This tutorial follows a small designed protein, 83 residues long, as it is adjusted to fit NAD(+) diphosphatase from Eubacteriales, an enzyme that splits NAD(+). The target sequence shown may be only one domain of it. Every structure and every binding outcome below is a computed estimate; nothing has been measured in a laboratory.

Target sequence: MPVVEVLVVNEFNEILLLKQNYISEKKWTVVSGYMVEGETVEEAVAREVKEETGQIVYRCQYVSSYYFEPKQLIMIGFIAFVKKSQFADSDEVDDLKWYKIDEVEEVIARENNCSGMHFDMCKHFLENTII

Starting design: SALREYLRKYFKDEKKFEEFMKKLEENLEKLAKNPNLTEDDIETFAILSGLAVNMYLDKPGERKQIPADELAAAVREIIRKLR

Predicted starting complex, target first:
Amino acid sequence: MPVVEVLVVNEFNEILLLKQNYISEKKWTVVSGYMVEGETVEEAVAREVKEETGQIVYRCQYVSSYYFEPKQLIMIGFIAFVKKSQFADSDEVDDLKWYKIDEVEEVIARENNCSGMHFDMCKHFLENTII
Amino acid sequence: SALREYLRKYFKDEKKFEEFMKKLEENLEKLAKNPNLTEDDIETFAILSGLAVNMYLDKPGERKQIPADELAAAVREIIRKLR
Repeated sequence: MPVVEVLVVNEFNEILLLKQNYISEKKWTVVSGYMVEGETVEEAVAREVKEETGQIVYRCQYVSSYYFEPKQLIMIGFIAFVKKSQFADSDEVDDLKWYKIDEVEEVIARENNCSGMHFDMCKHFLENTII
Repeated sequence: SALREYLRKYFKDEKKFEEFMKKLEENLEKLAKNPNLTEDDIETFAILSGLAVNMYLDKPGERKQIPADELAAAVREIIRKLR
């Protein structure tokens, strides 16, 4: 099944990043997860964001899809918009944090991880489609 | 425009500001000319424009971020005037 990866943004333009307890990386990642059968990609985005973080997606924007060769996964990338709310705990997530946009590059995971590429693709999308 | 006056205080470099505003205003005009736009399309573009503005602004660290809802509201008003 394809994987959705989601740049979660709140009304203050902060980016939600997370650390997962089964990843030994010292860096932060975006929300991601496998689609399940019977849902649309938009439904998968909303479900993964809620399950991992407790945030409620009210709007999402498709950005791009690609093949992530190191893990042989089809990635479907989105920007998702939420109203900032309290985090819900998840057994998979060690920490959740809102980052200002200009802080993201220093902390986002890039080695053997799709998060940095997705962030770059979101920036590219915004630069070419909006400004 | 009202959006231009609002955003100027968040830029240090006048050349960067003028280049940015030219691109933003051109894209808003293209959007406004689309007769098939729904209110949902306008809201989506306004929110994305707010995010894009904040990603384009100055260097990391002490950079202030513009409230996203204020940017979205300003963009919505410009689109309404242009349609």

The starting design is modelled with helix 3 at the centre of the interface. Its L48 and L51 sit among the target's V9, I79, F81 and L126, while A52 and M55 extend the contact along L126. At one end, the binder's D40 pairs with the target's R59 through a salt bridge and a backbone H-bond, and T44 adds an H-bond to R59. Helix 2 lies against the target's tail: F20, K23 and L24 touch I131, and the N27 side chain bonds to the backbone of I130. Beyond helix 3, Q65 in a loop touches I101, and A68 in helix 4 meets E11. Each step below tries substitutions on the working design, the best version so far.

The first step makes K23R+L51F+A52S+Y56F, one substitution in helix 2 and three in helix 3. Does the interface gain from them?

Result: Predicted binding is weaker, so the working design stays as it is. L51 touches the target's V9, N13, I79, F81 and L126; F51 keeps only V9, N13 and F81. S52 gains an H-bond to the backbone of L126 but loses contact with I130, and position 56 moves from I131 to E127. R23 still touches I131. The bulkier F51 may fit this pocket less well, though the four changes are not separated.

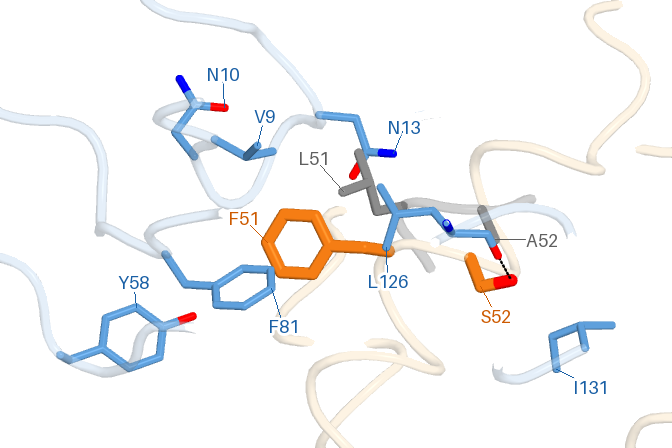
The binder's L51F and A52S near the target's V9, F81, L126 and I131, with old side chains gray, new ones orange and target residues blue. Here and below, any dashes link polar atoms that lie close in one sampled model; the text counts only contacts that most of the models share.

Next come two loop substitutions, R63A+Q65F. Can an aromatic ring at the edge find a better partner?

Result: The pair is predicted to be harmless, with binding about the same, and it is not carried forward. Q65 touches the target's I101, whereas F65 rests against F12. A63 lies against K100, where R63 had only a light contact with D102. L51 picks up I101 but loses I79 and F81. Gains and losses may roughly cancel.

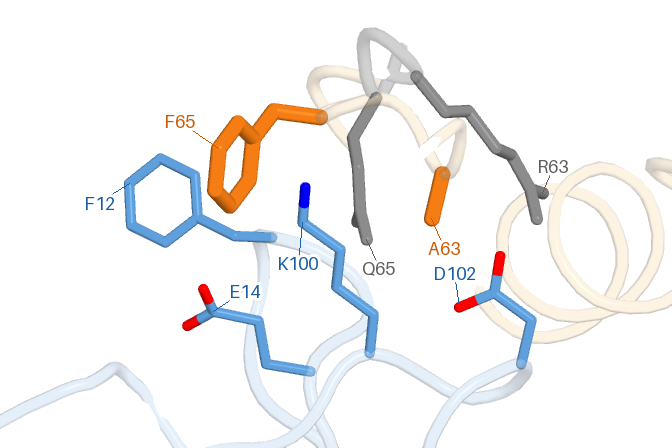
The binder's Q65F and R63A near the target's F12, K100 and D102, with the old binder laid onto the new pose.

Now the middle of helix 3 changes: A52V+M55K. What does a lysine do where a methionine was?

Result: Predicted binding is far weaker, and both substitutions are dropped. A52 touches the target's L126, I130 and I131; M55 touches I101, F119, K123 and L126. With the pair in place, the model gives no dependable placement, so no new contacts can be read. K55 would bring a positive charge close to K123, a likely but unproven source of trouble.

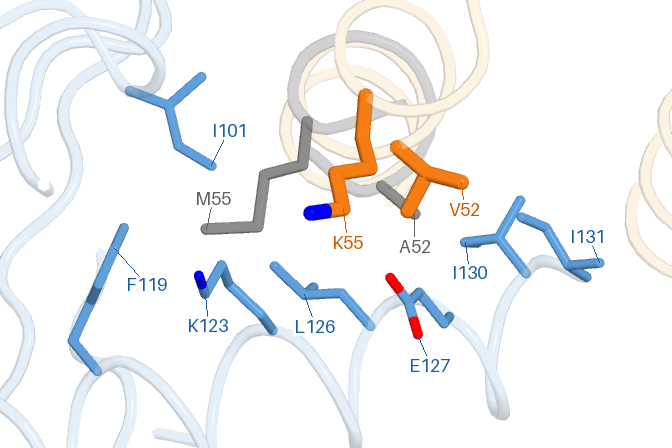
The binder's M55K and A52V near the target's I101, F119, K123, L126 and I130.

Would other oily side chains serve as well in the same stretch? This step tries L51M+A52I.

Result: The pair is expected to reduce affinity, and the working design is kept. M51 holds V9 and L126 and gains I101, but loses N13, I79 and F81. I52 keeps only L126 of the three residues A52 touched. The whole pose shifts, and F20 and K23 leave I131. The larger I52 may be hard to fit where alanine sat, but L51M changes at the same time.

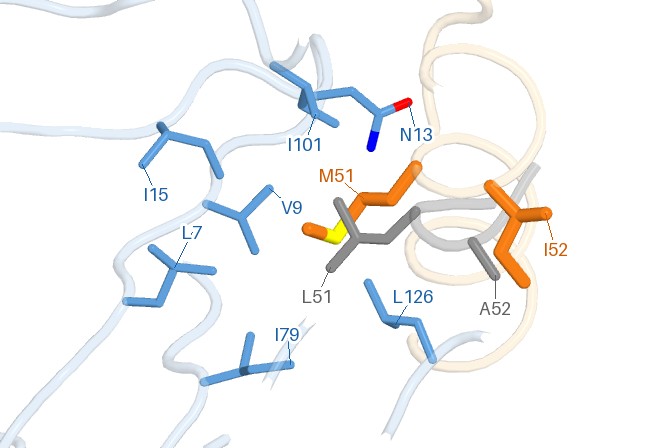
The binder's L51M and A52I near the target's V9, N13, I79, I101 and L126.

The side facing the target's tail is next, with N27I+Y56I. Can greasy side chains replace two that carry polar groups?

Result: Predicted binding is weaker, and neither substitution is kept. The N27 side chain had an H-bond to the backbone of I130, while I27 only grazes T129 and I130. Y56 touched I131; I56 sits against E127 instead. The salt bridge to R59 passes from D40 to D41. Isoleucine cannot replace the lost side-chain H-bond, which may be part of the cost.

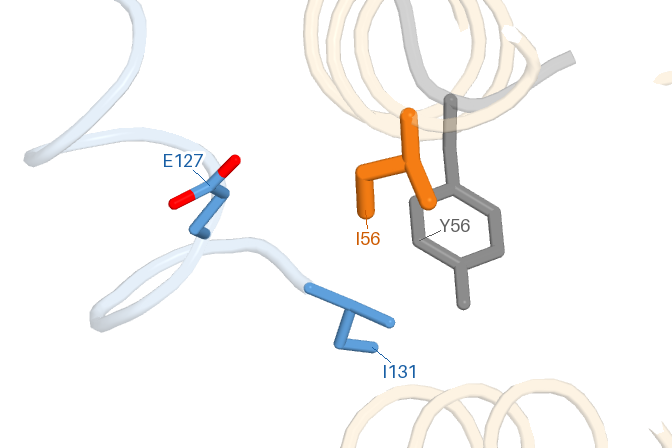
The binder's Y56I near the target's E127 and I131.

A broader step makes F20Y+D40A+L48D+L51E. What happens when two central leucines become acids?

Result: The set is predicted to be strongly harmful, and the working design is unchanged. L48 and L51 sit among the target's V9, I79, F81, L126 and I130, and D40 holds R59. No reliable placement remains once all four change. Burying two negative charges among oily residues is a likely reason, although losing D40 could also contribute.

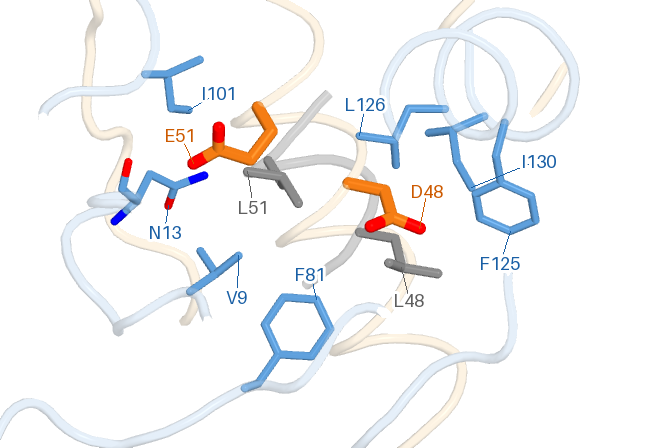
The binder's L48D and L51E near the target's V9, F81, I101, L126 and I130, with the variant laid onto the earlier design's pose.

Are larger aromatics useful at the edges? Here F20W+A68F enlarges one residue in helix 2 and one in helix 4.

Result: Predicted binding is weaker despite some added contact, so both are set aside. W20 touches the target's I131 just as F20 did. F68 reaches N10, E11 and N13, but the backbone H-bond between A68 and E11 is gone, as is the one from G50 to N13. The extra bulk at 68 may disturb this close approach.

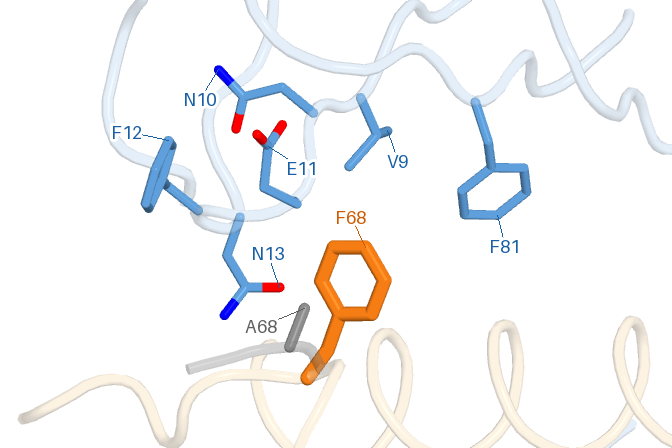
The binder's A68F near the target's N10, E11, F12 and N13.

The next step combines D40N+T44A+M55L, all in helix 3. Can the design give up a charge and a hydroxyl here?

Result: Predicted binding is stronger, and all three substitutions join the working design. N40 leaves R59 and rests on Y58, while the binder's D41 takes over the salt bridge with R59 and E43 forms one with K83. A44 touches R59 and F81. L55 keeps I101 and K123 but loses F119 and L126. The shared gain may owe something to the rearranged charge pairs; no single change can claim it.

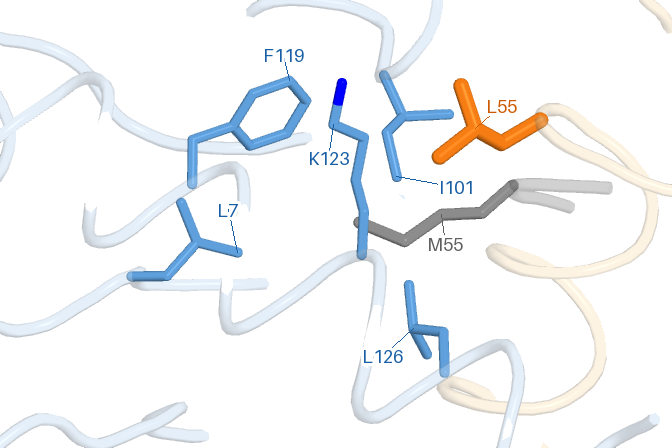
The binder's M55L near the target's I101, F119, K123 and L126.

From this new working design, consider K23L+E43L+L51K+L57E. Which matters more, the edges or the centre?

Result: Predicted binding is far weaker, and all four are dropped. Before the step, K23 and L57 touch the target's I131, E43 pairs with K83, and L51 sits against V9, N13, I101 and L126. Afterwards the model finds no trustworthy pose. A lysine's charge is a poor match for the oily surroundings of L51, but the step cannot rank the four changes.

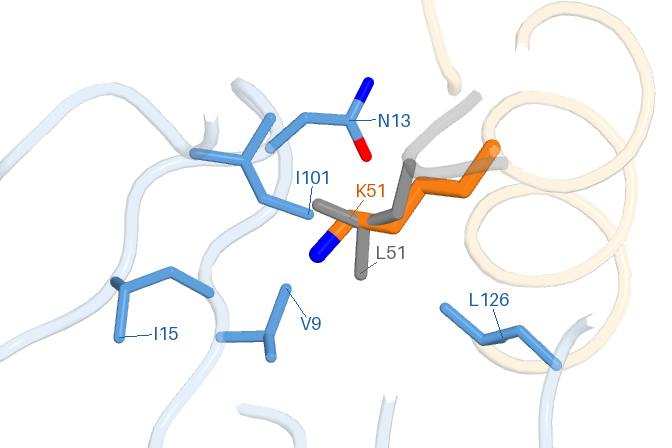
The binder's L51K near the target's V9, N13, I101 and L126.

Now L24F+E43M changes one residue in helix 2 and one in helix 3. Is the salt bridge from E43 to the target's K83 worth holding?

Result: The pair is expected to enhance affinity, and both substitutions are carried forward. M43 gives up the salt bridge and makes only slight contact with E11 and Y58. Position 24 has no steady target contact before or after. The contacts therefore do not explain the gain.

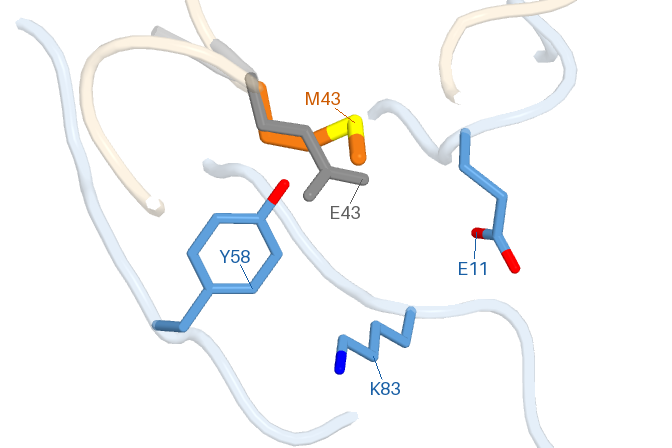
The binder's E43M near the target's E11, Y58 and K83.

What about small adjustments near the target's E11 and N13? This step makes I66T+A68V.

Result: Predicted binding is weaker, so the working design keeps I66 and A68. T66 grazes N13 much as I66 did. V68 adds contact with N13 but loses the backbone H-bond that A68 shares with E11. As with the larger phenylalanine tried earlier, bulk at 68 may cost more than its added contact returns.

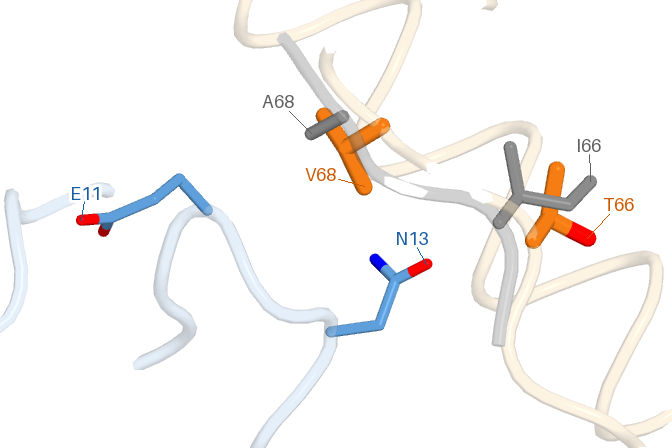
The binder's A68V and I66T near the target's E11 and N13.

Four positions change together in Y56L+L57N+Q65E+A74L. Does it help to trade a tyrosine for a leucine and add an acid to the loop?

Result: Predicted binding is stronger, and all four enter the working design. L56 keeps its contact with the target's I131 but gives up K123, including the H-bond from Y56's side chain to its backbone. N57 loses I131, and position 74 touches nothing steadily in either version. E65 forms a salt bridge with K100; these opposite charges offer a plausible but unisolated reason for the gain.

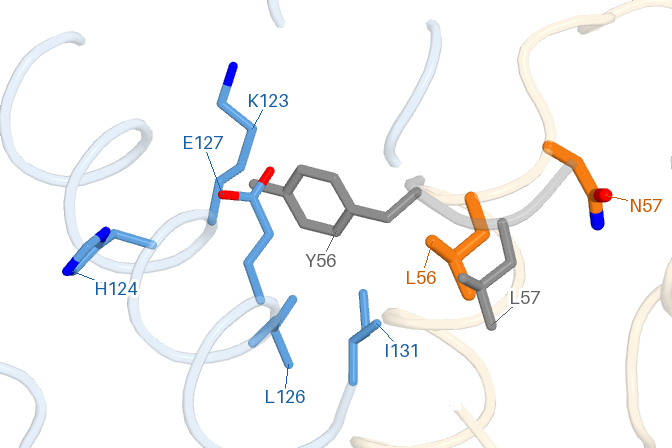
The binder's Y56L and L57N near the target's K123, L126, E127 and I131.

Lysine returns to position 51 in E19D+L51K+R63E+A68G. Does it fare differently in this updated setting?

Result: The set is predicted to be strongly harmful, and none of it is kept. L51 had touched V9, N13, I101 and L126, A68 had touched E11, and R63 had lightly met D102; a dependable pose is now missing. As before, a charge among oily target residues is a likely problem, but three other changes accompany it.

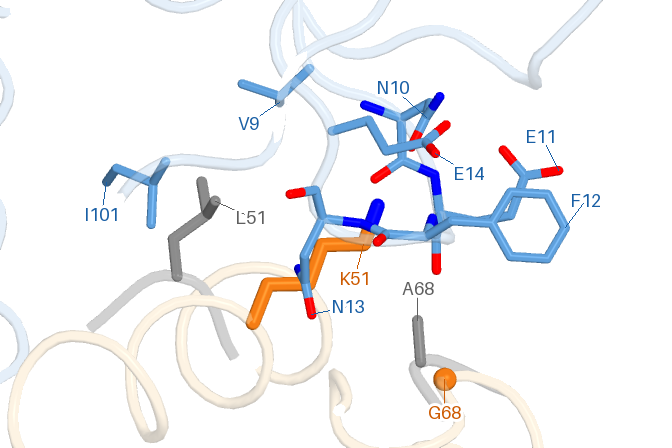
The binder's L51K and A68G near the target's V9, E11, N13 and I101, with the variant laid onto the earlier design's pose.

Could a ring that is more polar than leucine sit at 51? The step is G50Y+L51H+P60Y.

Result: Predicted binding is far weaker, and the working design stands. H51 still touches N13, I101 and L126 but loses V9. Y50 gains firmer contact with N13, and Y60 loses a light touch on D102. In helix 2, K23 bonds to the backbone of N128 but leaves T129 and I131. Histidine's polarity may suit this oily site poorly, though bulky Y50 arrives with it.

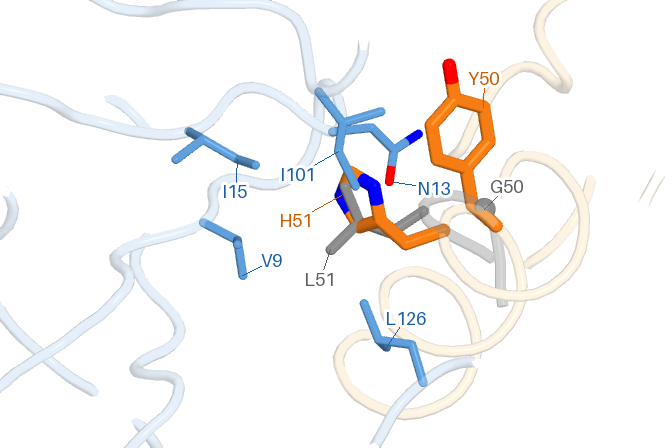
The binder's L51H and G50Y near the target's V9, N13, I101 and L126.

Next is K23E+F24L+P60K+R63Y. What follows from reversing the charge at 23 while also changing the loop?

Result: Predicted binding is far weaker, and all four are rejected. K23 had touched the target's T129, I130 and I131, while P60 and R63 had brushed D102. F24 had no steady contact. No dependable placement survives, and the earlier contacts do not show which change is to blame.

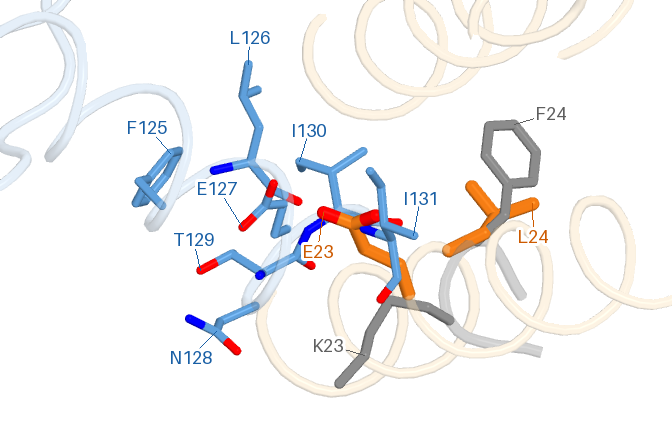
The binder's K23E and F24L near the target's N128, T129, I130 and I131, with the variant laid onto the earlier design's pose.

How much polarity can helix 3 take? Here the substitutions are F20L+L51M+A52N+L55N.

Result: The set is expected to reduce affinity sharply, and the working design is retained. L51 and L55 had shared the target's I101 and L126, and A52 had touched I130 and I131. The model no longer places the binder reliably. Two asparagines facing mostly oily residues may be part of the reason, but the effects are not separated.

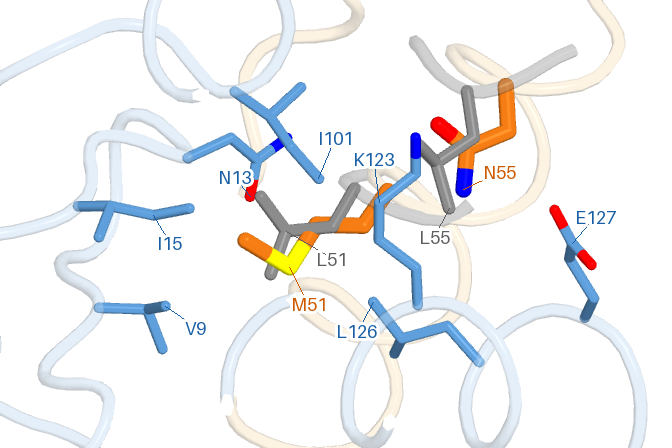
The binder's L51M and L55N near the target's V9, I101, K123 and L126.

Now A2P+L48R pairs a distant position with a central one. Can arginine stand in for leucine at 48?

Result: Predicted binding is far weaker, and both are dropped. Residue 2 has no steady target contact in either version. L48 touches I79, F81, F125, L126 and I130; R48 keeps only F81 and L126. A charged side chain probably suits this oily pocket poorly, a reading that also fits the earlier aspartate.

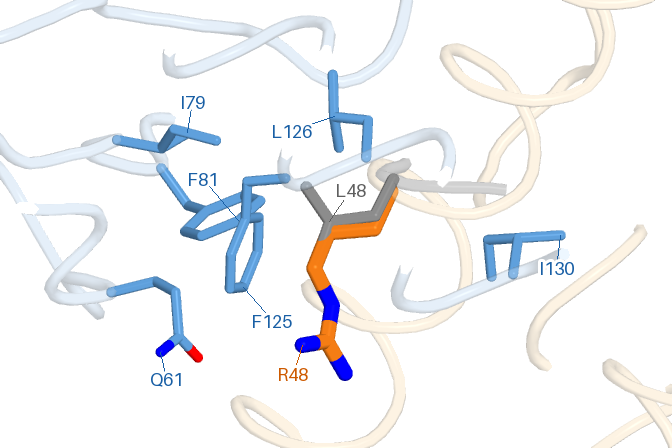
The binder's L48R near the target's I79, F81, F125, L126 and I130.

Is lysine any easier to place there? This step makes I47V+L48K.

Result: Predicted binding is weaker, so I47 and L48 remain. K48 gains an H-bond to the target's Q61 but, like arginine, keeps only F81 and L126 from the former oily contacts. V47 loses E11 and the backbone H-bond to N13. The new polar bond may not repay the lost oily contact, though V47 could share the blame.

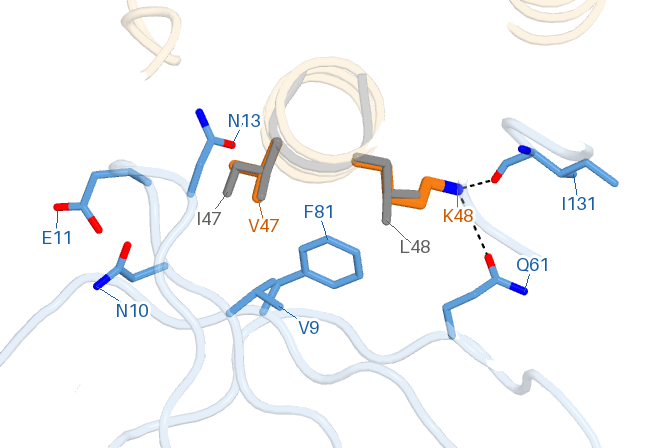
The binder's I47V and L48K near the target's V9, E11, N13, Q61 and F81.

The last step makes N40P+G50D. What happens when one position becomes proline and another gains an acid that can reach the target's N13?

Result: Predicted binding is weaker, and neither substitution is adopted. P40 still touches Y58, and D50 gains an H-bond to N13. Meanwhile, I47 loses its contact with N10 and its backbone H-bond to N13. The added bond at 50 may come at the expense of the one at 47, but proline's effect cannot be separated.

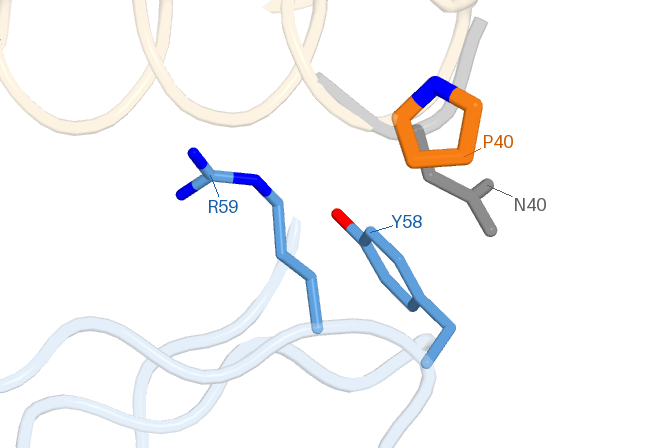
The binder's N40P near the target's Y58 and R59.

The overall best is therefore the working design reached with Y56L+L57N+Q65E+A74L, which also carries D40N+T44A+M55L and L24F+E43M. Its predicted binding is far stronger than that of the starting design.

Final design: SALREYLRKYFKDEKKFEEFMKKFEENLEKLAKNPNLTENDIMAFAILSGLAVNLLNDKPGERKEIPADELAALVREIIRKLR

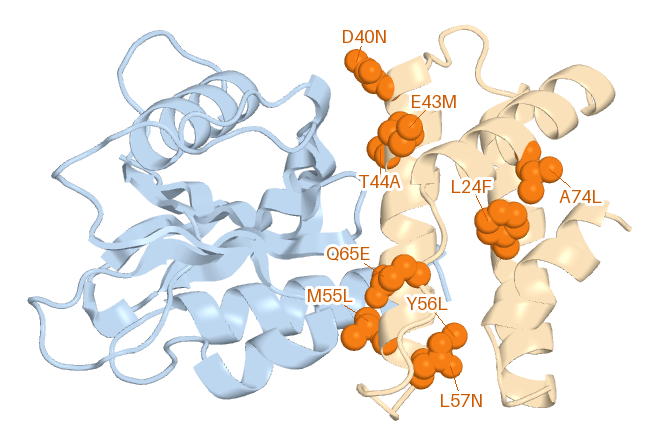
The whole final complex, with the target pale blue, the binder pale orange and the side chains that differ from the start shown as orange spheres.

What does this target want from a binder? The predictions favor an oily ridge on helix 3. Leucine at 48 and 51 meets V9, I79, F81, I101, L126 and neighbouring residues; every replacement tried at either position belongs to a losing step, and charged ones look especially risky. Isoleucine at 47 and leucine at 55 extend the ridge, while small alanine at 52 fits beside I130 and I131.

Around that ridge, the predictions favor D41 paired with R59, N40 beside Y58, and A44 near R59 and F81. E65 can pair with K100. On helix 2, K23 and N27 serve the tail, with N27's side chain bonding to the backbone of T129. L56 also meets the tail, at I131. Alanine at 68 is favored near E11, since glycine, valine and phenylalanine there all appear in losing steps.

The advice, then, is to keep the centre oily, place charges at the rim where an opposite charge waits, and avoid extra bulk at 52 and 68. Added contacts alone are a poor guide: several losing steps gain some. Because every step changes more than one residue, these lessons remain inferences, and the gain with L24F+E43M remains unexplained.